# Nanobody variants against the repressor SdpR

SdpR is a bacterial transcriptional repressor. The site considered here is largely helical, bringing together residues near the N-terminus and a hydrophobic stretch toward the other end of the chain.

Target sequence: MNEVFKALSDPTRRRILQLLGRGELTAGELSTHFDMSKPSMSHHFSVLKEADLVSSRREGQQIYYALNTTVLQDVMSRIWDLFGGPSEKGGGT

Starting nanobody (VHH): EVQLVESGGGVVQPGGSLRLSCAASGFEIDEAIMYWYRQAAGIERELIAAIFFLGIIQYVDSVKGRFTISRDNSENTMYLQMNSLRAEDTGLYYCATAEILADFDFKMYWGQGTLVTVSS

This is the structural model for those sequences.
Amino acid sequence: MNEVFKALSDPTRRRILQLLGRGELTAGELSTHFDMSKPSMSHHFSVLKEADLVSSRREGQQIYYALNTTVLQDVMSRIWDLFGGPSEKGGGT
Amino acid sequence: EVQLVESGGGVVQPGGSLRLSCAASGFEIDEAIMYWYRQAAGIERELIAAIFFLGIIQYVDSVKGRFTISRDNSENTMYLQMNSLRAEDTGLYYCATAEILADFDFKMYWGQGTLVTVSS
Repeated sequence: MNEVFKALSDPTRRRILQLLGRGELTAGELSTHFDMSKPSMSHHFSVLKEADLVSSRREGQQIYYALNTTVLQDVMSRIWDLFGGPSEKGGGT
Repeated sequence: EVQLVESGGGVVQPGGSLRLSCAASGFEIDEAIMYWYRQAAGIERELIAAIFFLGIIQYVDSVKGRFTISRDNSENTMYLQMNSLRAEDTGLYYCATAEILADFDFKMYWGQGTLVTVSS
């Protein structure tokens, strides 16, 4: 799906996923790793959620994000299938 | 500029081992999807292993248990440890990466390949 590839095409969002690889983090904790505004960070979290690559839960005033490991495994399988044949997309040989 | 340079190929007897290297420049391998492909004479290039930016690894069944993909992010280098080599493993080995540009668009970057010959 197109939303997943859109989400993964941005290096900031790939970095967010890497940080979550060790366990869930709050929106605040994630934001400390980036030099960008709160609306910009919120946009990245929203794109990841729309792609179902992360899930969130509210605990008090904090929002925790975690990887959706089932979706991530499916995404890896789909990417593998896309590149597993002898042909390639769109203009390479 | 993205560049991939393979090394470590050579001639080895069946049952032997080789370790291939793929030195990358122009991008960070820990933020990319890295692949190993191989091509035997007269056959289409086949994907054999991949390592995703989260460290998730996949192999084709024919090499699973014999080949190990790894990376050293500090050297920006990917490796393929090949053990228990067989004659059918003979071929030109390529590393590759795919840049995800937009929905369904990709740009593939390839190394020049390193030759592995398994013969008695």

Residues are numbered sequentially along each chain, not by an antibody convention. All the structures and binding outcomes here are computed, and none has been measured.

In the starting model, the binder's CDR1 makes backbone hydrogen bonds to target Arg14 and Gln18. CDR2 covers a surface that includes target Leu17, Leu72, Met76 and Trp80, while CDR3 reaches from the target's N-terminus to its Phe83. Framework residues also meet target Trp80 and Phe83. Each variant is compared with its parent, the best design at that point.

## 1. Glutamine in place of Asp103

If the binder takes glutamine in place of Asp103, its complex with the target is predicted to form about as readily as before. Neither residue makes a steady target contact from this CDR3 position, so the charge seems dispensable in this setting. The starting design remains the parent.

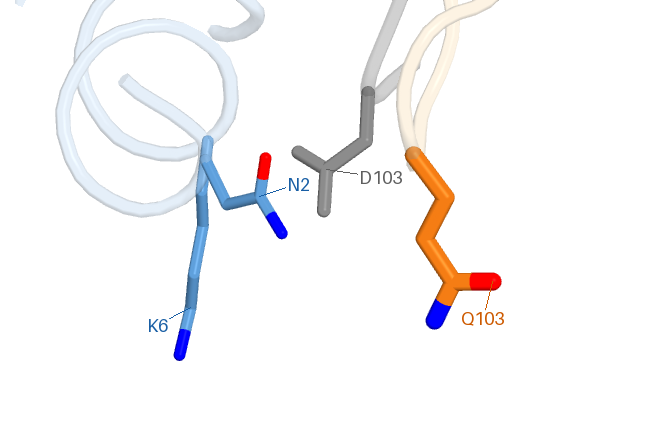
Glutamine (orange) in place of binder Asp103 (gray), with target Asn2 and Lys6 in blue. These views use one predicted model apiece and draw its polar contacts as dashes; the description keeps to bonds found in a majority of the models.

## 2. Valine in place of Phe104

With valine in place of Phe104, the modelled target is engaged about as well as by the parent. The CDR3 phenylalanine lies against target Asn2, whereas valine meets target Phe5, and binder Ile56 loses contact with target Leu72. The exchange brings no net gain and is not kept.

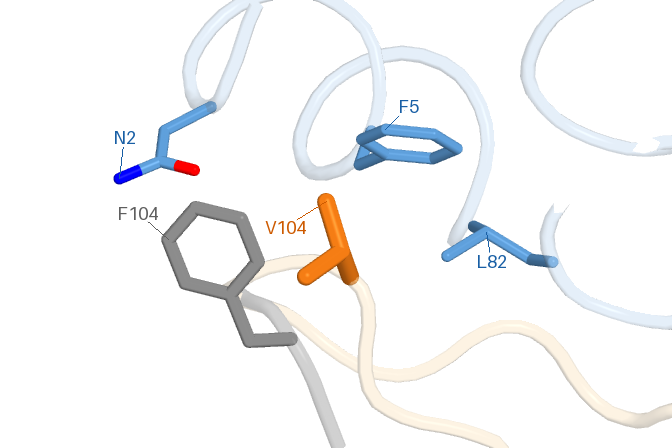
Valine in place of binder Phe104, with target Asn2, Phe5 and Leu82.

## 3. Glycine in place of Phe104

Once glycine stands in place of Phe104, the target is expected to be bound far better than by the parent. The packing against target Asn2 goes, and glycine only grazes target Met1, Phe5 and Lys6. Binder Ile56 again parts from target Leu72.

These contacts do not explain the gain. Since valine made little difference, glycine may permit a loop conformation, or a closer approach, that both larger residues hinder. This variant becomes the parent.

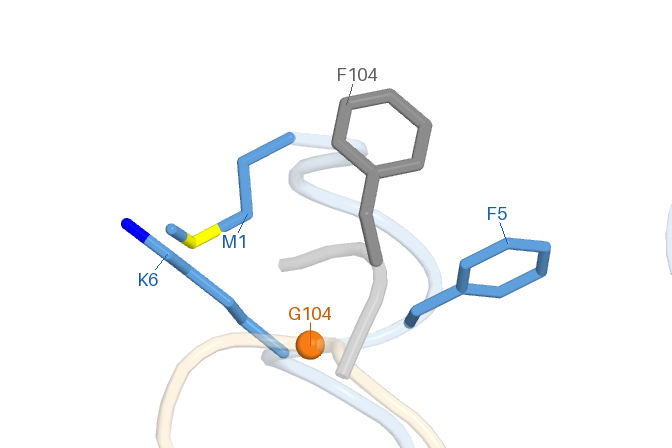
Glycine in place of binder Phe104, with the old binder laid onto the new pose beside target Met1, Phe5 and Lys6.

## 4. Histidine in place of Phe106

According to the prediction, histidine in place of Phe106 makes the binder far worse at holding the target. In the parent, this CDR3 ring sits among target Phe5, Ile79, Leu82 and Phe83, bridging the two parts of the site. Histidine retains only Phe83, and binder Val60 loses target Trp80. A smaller, more polar ring probably suits this hydrophobic cluster poorly, and Phe106 stays.

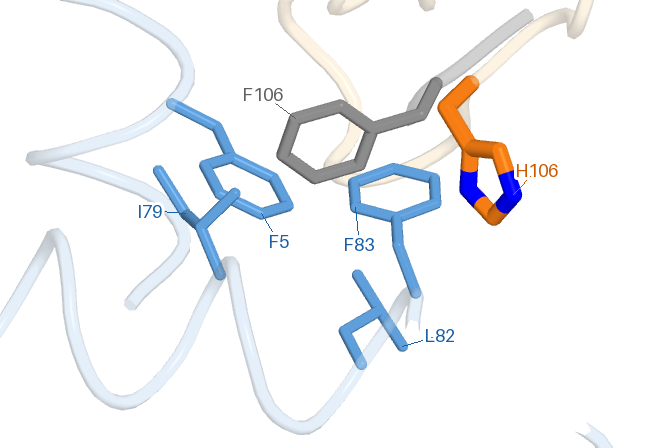
Histidine in place of binder Phe106, with target Phe5, Ile79, Leu82 and Phe83.

## 5. Threonine in place of Phe53

Threonine in place of Phe53 is predicted to leave the nanobody binding far less tightly. The CDR2 phenylalanine rests against target Leu8, Arg14 and Leu17 and makes a backbone hydrogen bond to target Gln18. The threonine variant cannot be placed reliably on the target, so its contacts are unknown. A short polar side chain presumably cannot supply the ring's packing, and the parent is retained.

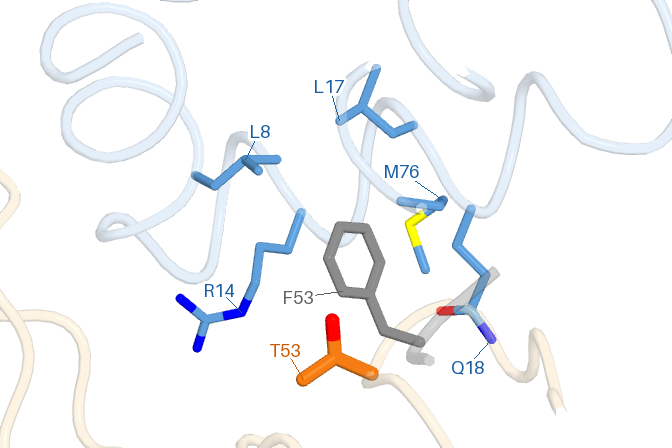
Threonine in place of binder Phe53, with target Leu8, Arg14, Leu17, Gln18 and Met76.

## 6. Alanine in place of Asp103

If the binder carries alanine in place of Asp103, the complex is expected to form far less readily. Aspartate now brushes target Met1 and Lys6. Alanine has no steady contact, and binder Phe106 loses target Ile79.

Such modest changes hardly account for so large a loss. Glutamine was tolerated here, but that was beside Phe104. The loop may need a polar residue at 103, or the aspartate may matter more beside Gly104. Asp103 is kept.

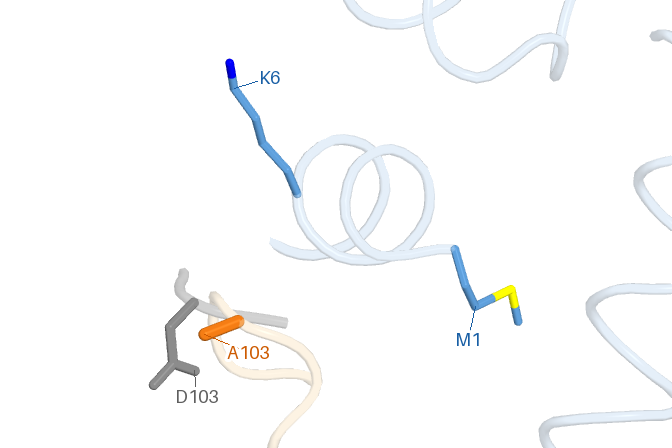
Alanine in place of binder Asp103, with target Met1 and Lys6.

## 7. Threonine in place of Phe52

With threonine in place of Phe52, the target is predicted to be engaged better than by the parent. The CDR2 ring contacts target Met76 and Ile79, while threonine keeps only Met76, and neighbouring binder Phe53 loses target Leu17. The gain therefore has no obvious source in added packing, though a smaller side chain may relieve crowding against the helix. Thr52 is carried forward.

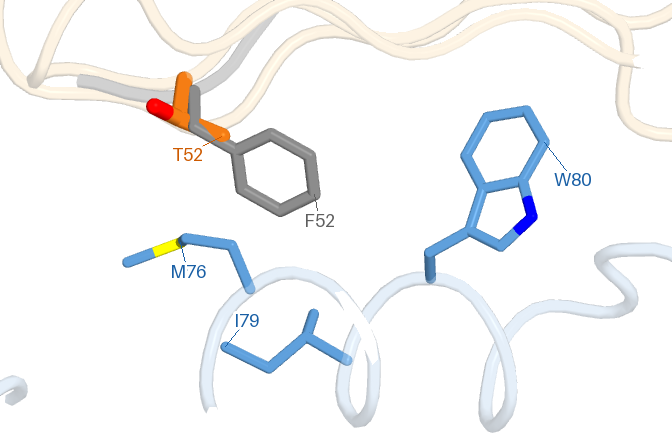
Threonine in place of binder Phe52, with target Met76, Ile79 and Trp80.

## 8. Replacements at Glu28, Ile33 and Asp105

Given proline in place of Glu28, leucine in place of Ile33 and arginine in place of Asp105, the target is expected to be bound better than by the parent. Only position 33, in CDR1, makes steady contact, meeting target Ile79 both before and after. Elsewhere, binder Val60 loses target Trp80.

Leucine might fit better, proline might stiffen CDR1, or the shift toward positive charge might help, but no variant separates these effects. All three replacements pass into the new parent.

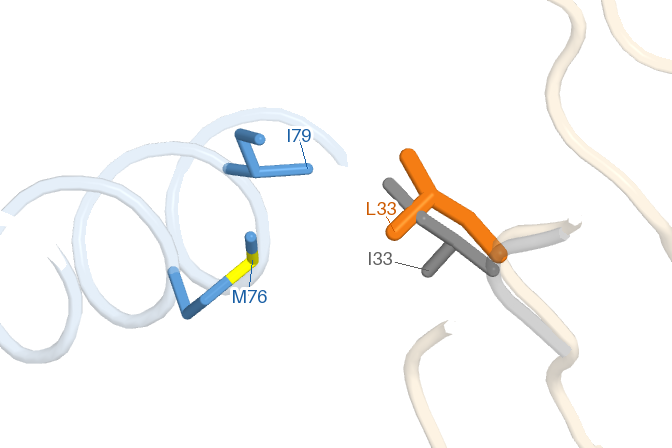
Leucine in place of binder Ile33, with target Met76 and Ile79.

## 9. Aspartate in place of Ala102

By the prediction, aspartate in place of Ala102 makes the binder no better or worse at holding the target. Either residue just skims target Lys6 and Ser9, and the added charge seems to gain little from the nearby lysine. The parent keeps alanine.

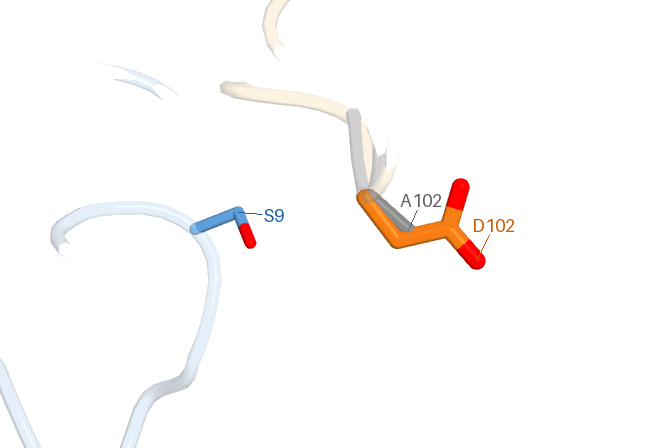
Aspartate in place of binder Ala102, with target Ser9.

## 10. Lysine in place of Met108

Lysine in place of Met108 leaves the computed binding about as tight as the parent's. Both CDR3 side chains lie against target Phe83, so the aliphatic stem of lysine can probably stand in for methionine. The replacement is not adopted.

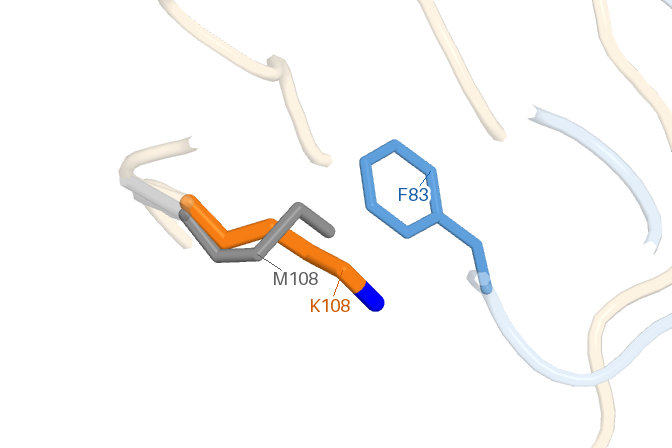
Lysine in place of binder Met108, with target Phe83.

## 11. Valine in place of Phe53

If the binder takes valine in place of Phe53, the complex is predicted to form far less readily. In this parent the ring contacts target Arg14 and Met76. Valine keeps Arg14 and the backbone hydrogen bond to target Gln18, but no longer reaches Met76. Taken with the threonine result, this suggests that a short branched side chain is inadequate here, whether polar or not. Phe53 stays.

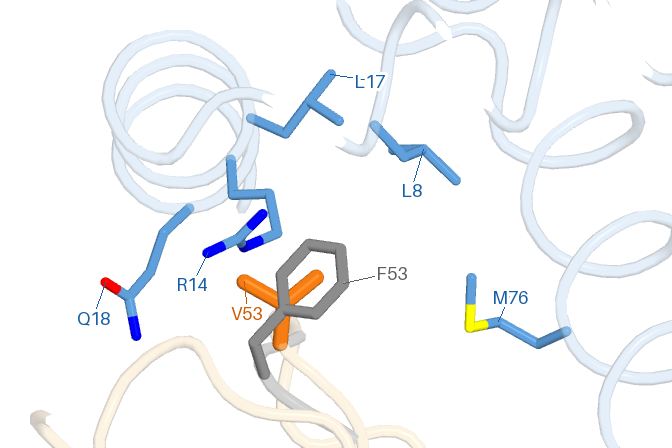
Valine in place of binder Phe53, with target Leu8, Arg14, Leu17, Gln18 and Met76.

## 12. Phenylalanine in place of Tyr59

With phenylalanine in place of Tyr59, the modelled target is engaged about as well as before. Both CDR2 rings make only glancing contact with target Trp80, so the hydroxyl appears to contribute little. The parent is unchanged.

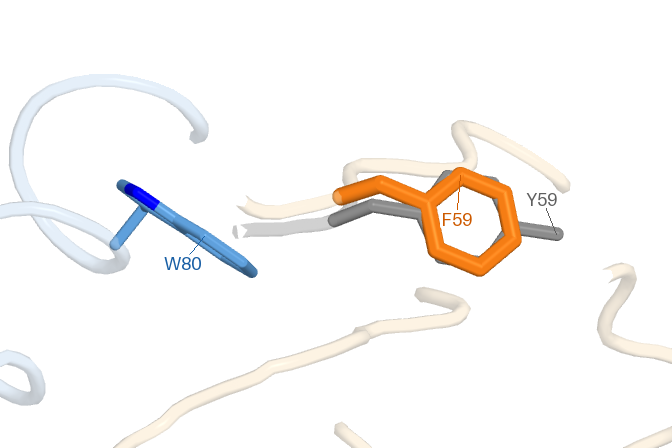
Phenylalanine in place of binder Tyr59, with target Trp80.

## 13. Tyrosine in place of Gln58

Once tyrosine stands in place of Gln58, the target is expected to be bound about as well as by the parent. The CDR2 glutamine rests on target Trp80. Tyrosine keeps that contact, extends to target Met76 and Ser77, and hydrogen-bonds to the Ser77 backbone, while binder Val60 regains target Trp80. The extra contacts bring no evident benefit, perhaps because burying the hydroxyl has its own cost. Gln58 is retained.

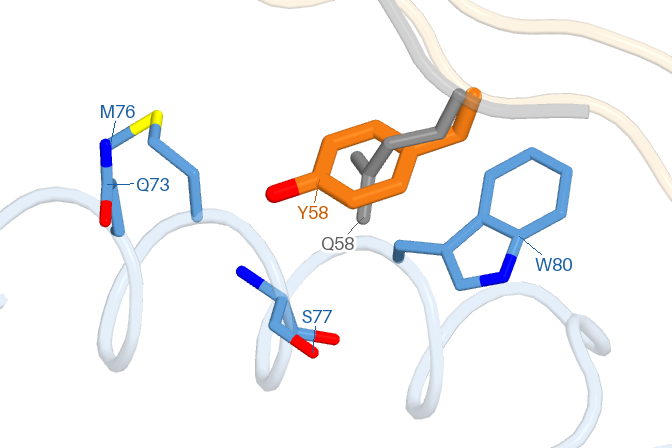
Tyrosine in place of binder Gln58, with target Gln73, Met76, Ser77 and Trp80.

## 14. Tyrosine in place of Phe53

According to the prediction, tyrosine in place of Phe53 makes the binder worse at holding the target. Tyrosine preserves the contacts with target Arg14 and Met76 and the backbone hydrogen bond to target Gln18, and adds packing against Gln18. The loss is milder than with threonine or valine. Plausibly the ring supplies the needed bulk, while its hydroxyl is awkward to accommodate. The parent keeps phenylalanine.

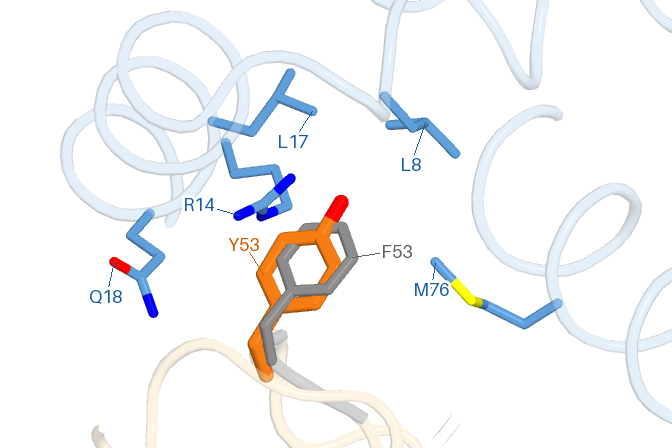
Tyrosine in place of binder Phe53, with target Leu8, Arg14, Leu17, Gln18 and Met76.

## 15. Phenylalanine in place of Ile56

Phenylalanine in place of Ile56 is predicted to leave the nanobody binding about as tightly. The CDR2 isoleucine contacts target Met76, and the ring adds target Leu72 and Gln73. There seems to be room for a larger hydrophobic group but no reward for filling it, and Ile56 stays.

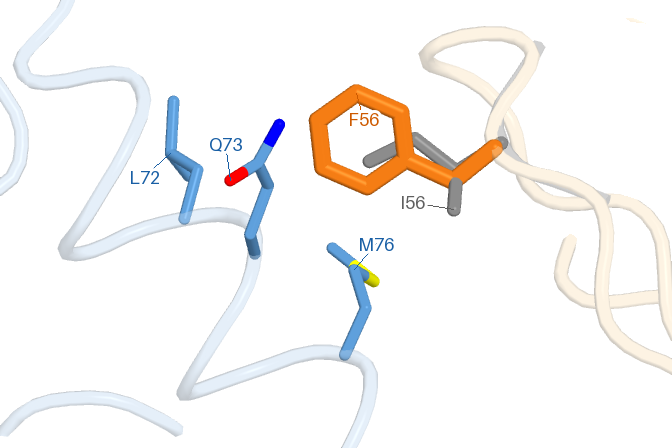
Phenylalanine in place of binder Ile56, with target Leu72, Gln73 and Met76.

## 16. Methionine in place of Leu54

If the binder carries methionine in place of Leu54, the complex is expected to form about as readily. Both CDR2 side chains nestle against target Leu17, Gln18 and Leu72, and with methionine present, binder Val60 again meets target Trp80. The two nonpolar chains apparently do the same job, and the parent stands.

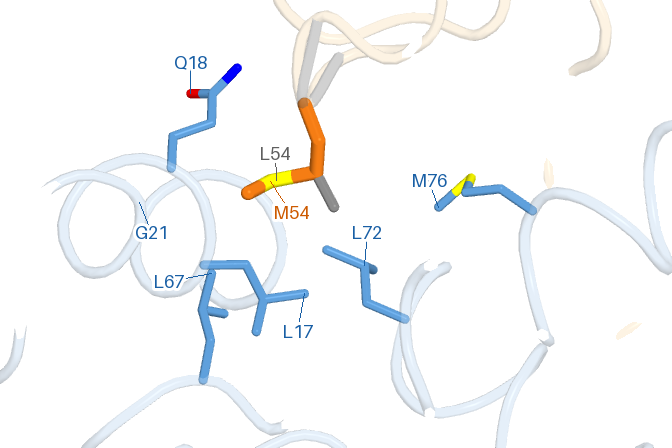
Methionine in place of binder Leu54, with target Leu17, Gln18, Gly21, Leu67, Leu72 and Met76.

## 17. Replacements at Leu54, Leu101 and Phe106

With valine in place of Leu54, valine in place of Leu101 and tyrosine in place of Phe106, the target is predicted to be engaged worse than by the parent. Val54 keeps target Leu17 but loses Gln18 and Leu72. Tyr106 keeps target Leu82 and Phe83 but loses Phe5 and Ile79. Position 101 remains peripheral, now brushing target Phe5 as well as Ser9.

Elsewhere, binder Leu33 gains target Met76, and binder Phe53 gains target Leu8 and Leu17. However, the backbone hydrogen bonds from binder Phe53 to target Gln18 and from binder Asp103 to target Asn2 disappear. Thinner packing at 54 and 106 is a plausible cause, but no single replacement can be blamed, and none is kept.

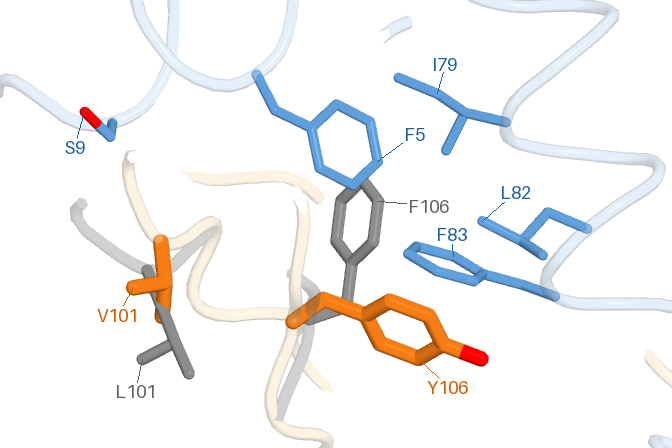
Tyrosine in place of binder Phe106 and valine in place of binder Leu101, with target Phe5, Ser9, Ile79, Leu82 and Phe83.

## The resulting design

The best design overall is variant 8, which is predicted to bind far better than the start and has a confidently modelled interface. It carries Gly104 and Thr52 from its forerunners, together with Pro28, Leu33 and Arg105.

Final sequence: EVQLVESGGGVVQPGGSLRLSCAASGFPIDEALMYWYRQAAGIERELIAAITFLGIIQYVDSVKGRFTISRDNSENTMYLQMNSLRAEDTGLYYCATAEILADGRFKMYWGQGTLVTVSS

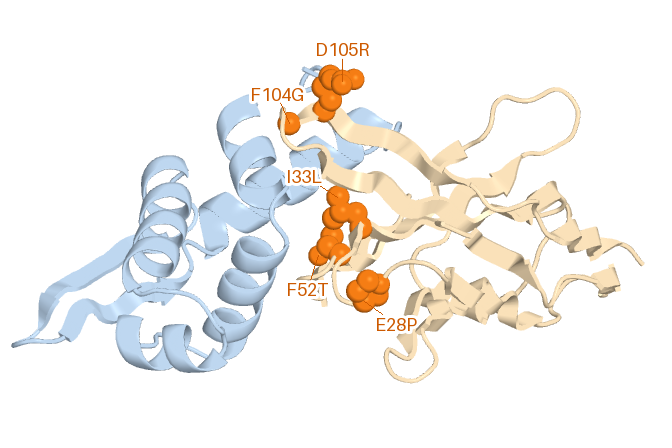
The whole final complex, with the target in pale blue, the binder in pale orange and the side chains that differ from the start as orange spheres.

## What SdpR wants from a binder

The predictions favor phenylalanine at two binder positions: 53, against target Arg14 and Met76, and 106, among target Phe5, Ile79, Leu82 and Phe83. Around these lies a mostly hydrophobic surface. Binder Leu54 meets target Leu17 and Leu72, binder Leu47, Ala50 and Gln58 cover target Trp80, and binder Tyr35, Ala98 and Met108 surround target Phe83. Backbone hydrogen bonds to target Asn2, Arg14 and Gln18 add polar contacts.

At other binder positions the models prefer less bulk, with glycine at 104 and threonine at 52. They also favor Pro28, Leu33 and Arg105 as a set. Methionine at 54, phenylalanine at 56 or 59, tyrosine at 58, aspartate at 102 and lysine at 108 are each tolerated without benefit, even where they add contacts.

The predictions argue most strongly against short side chains at 53, histidine at 106, and alanine in place of Asp103 beside Gly104. Tyrosine at 53 is also disfavored, as is the combination of Val54, Val101 and Tyr106.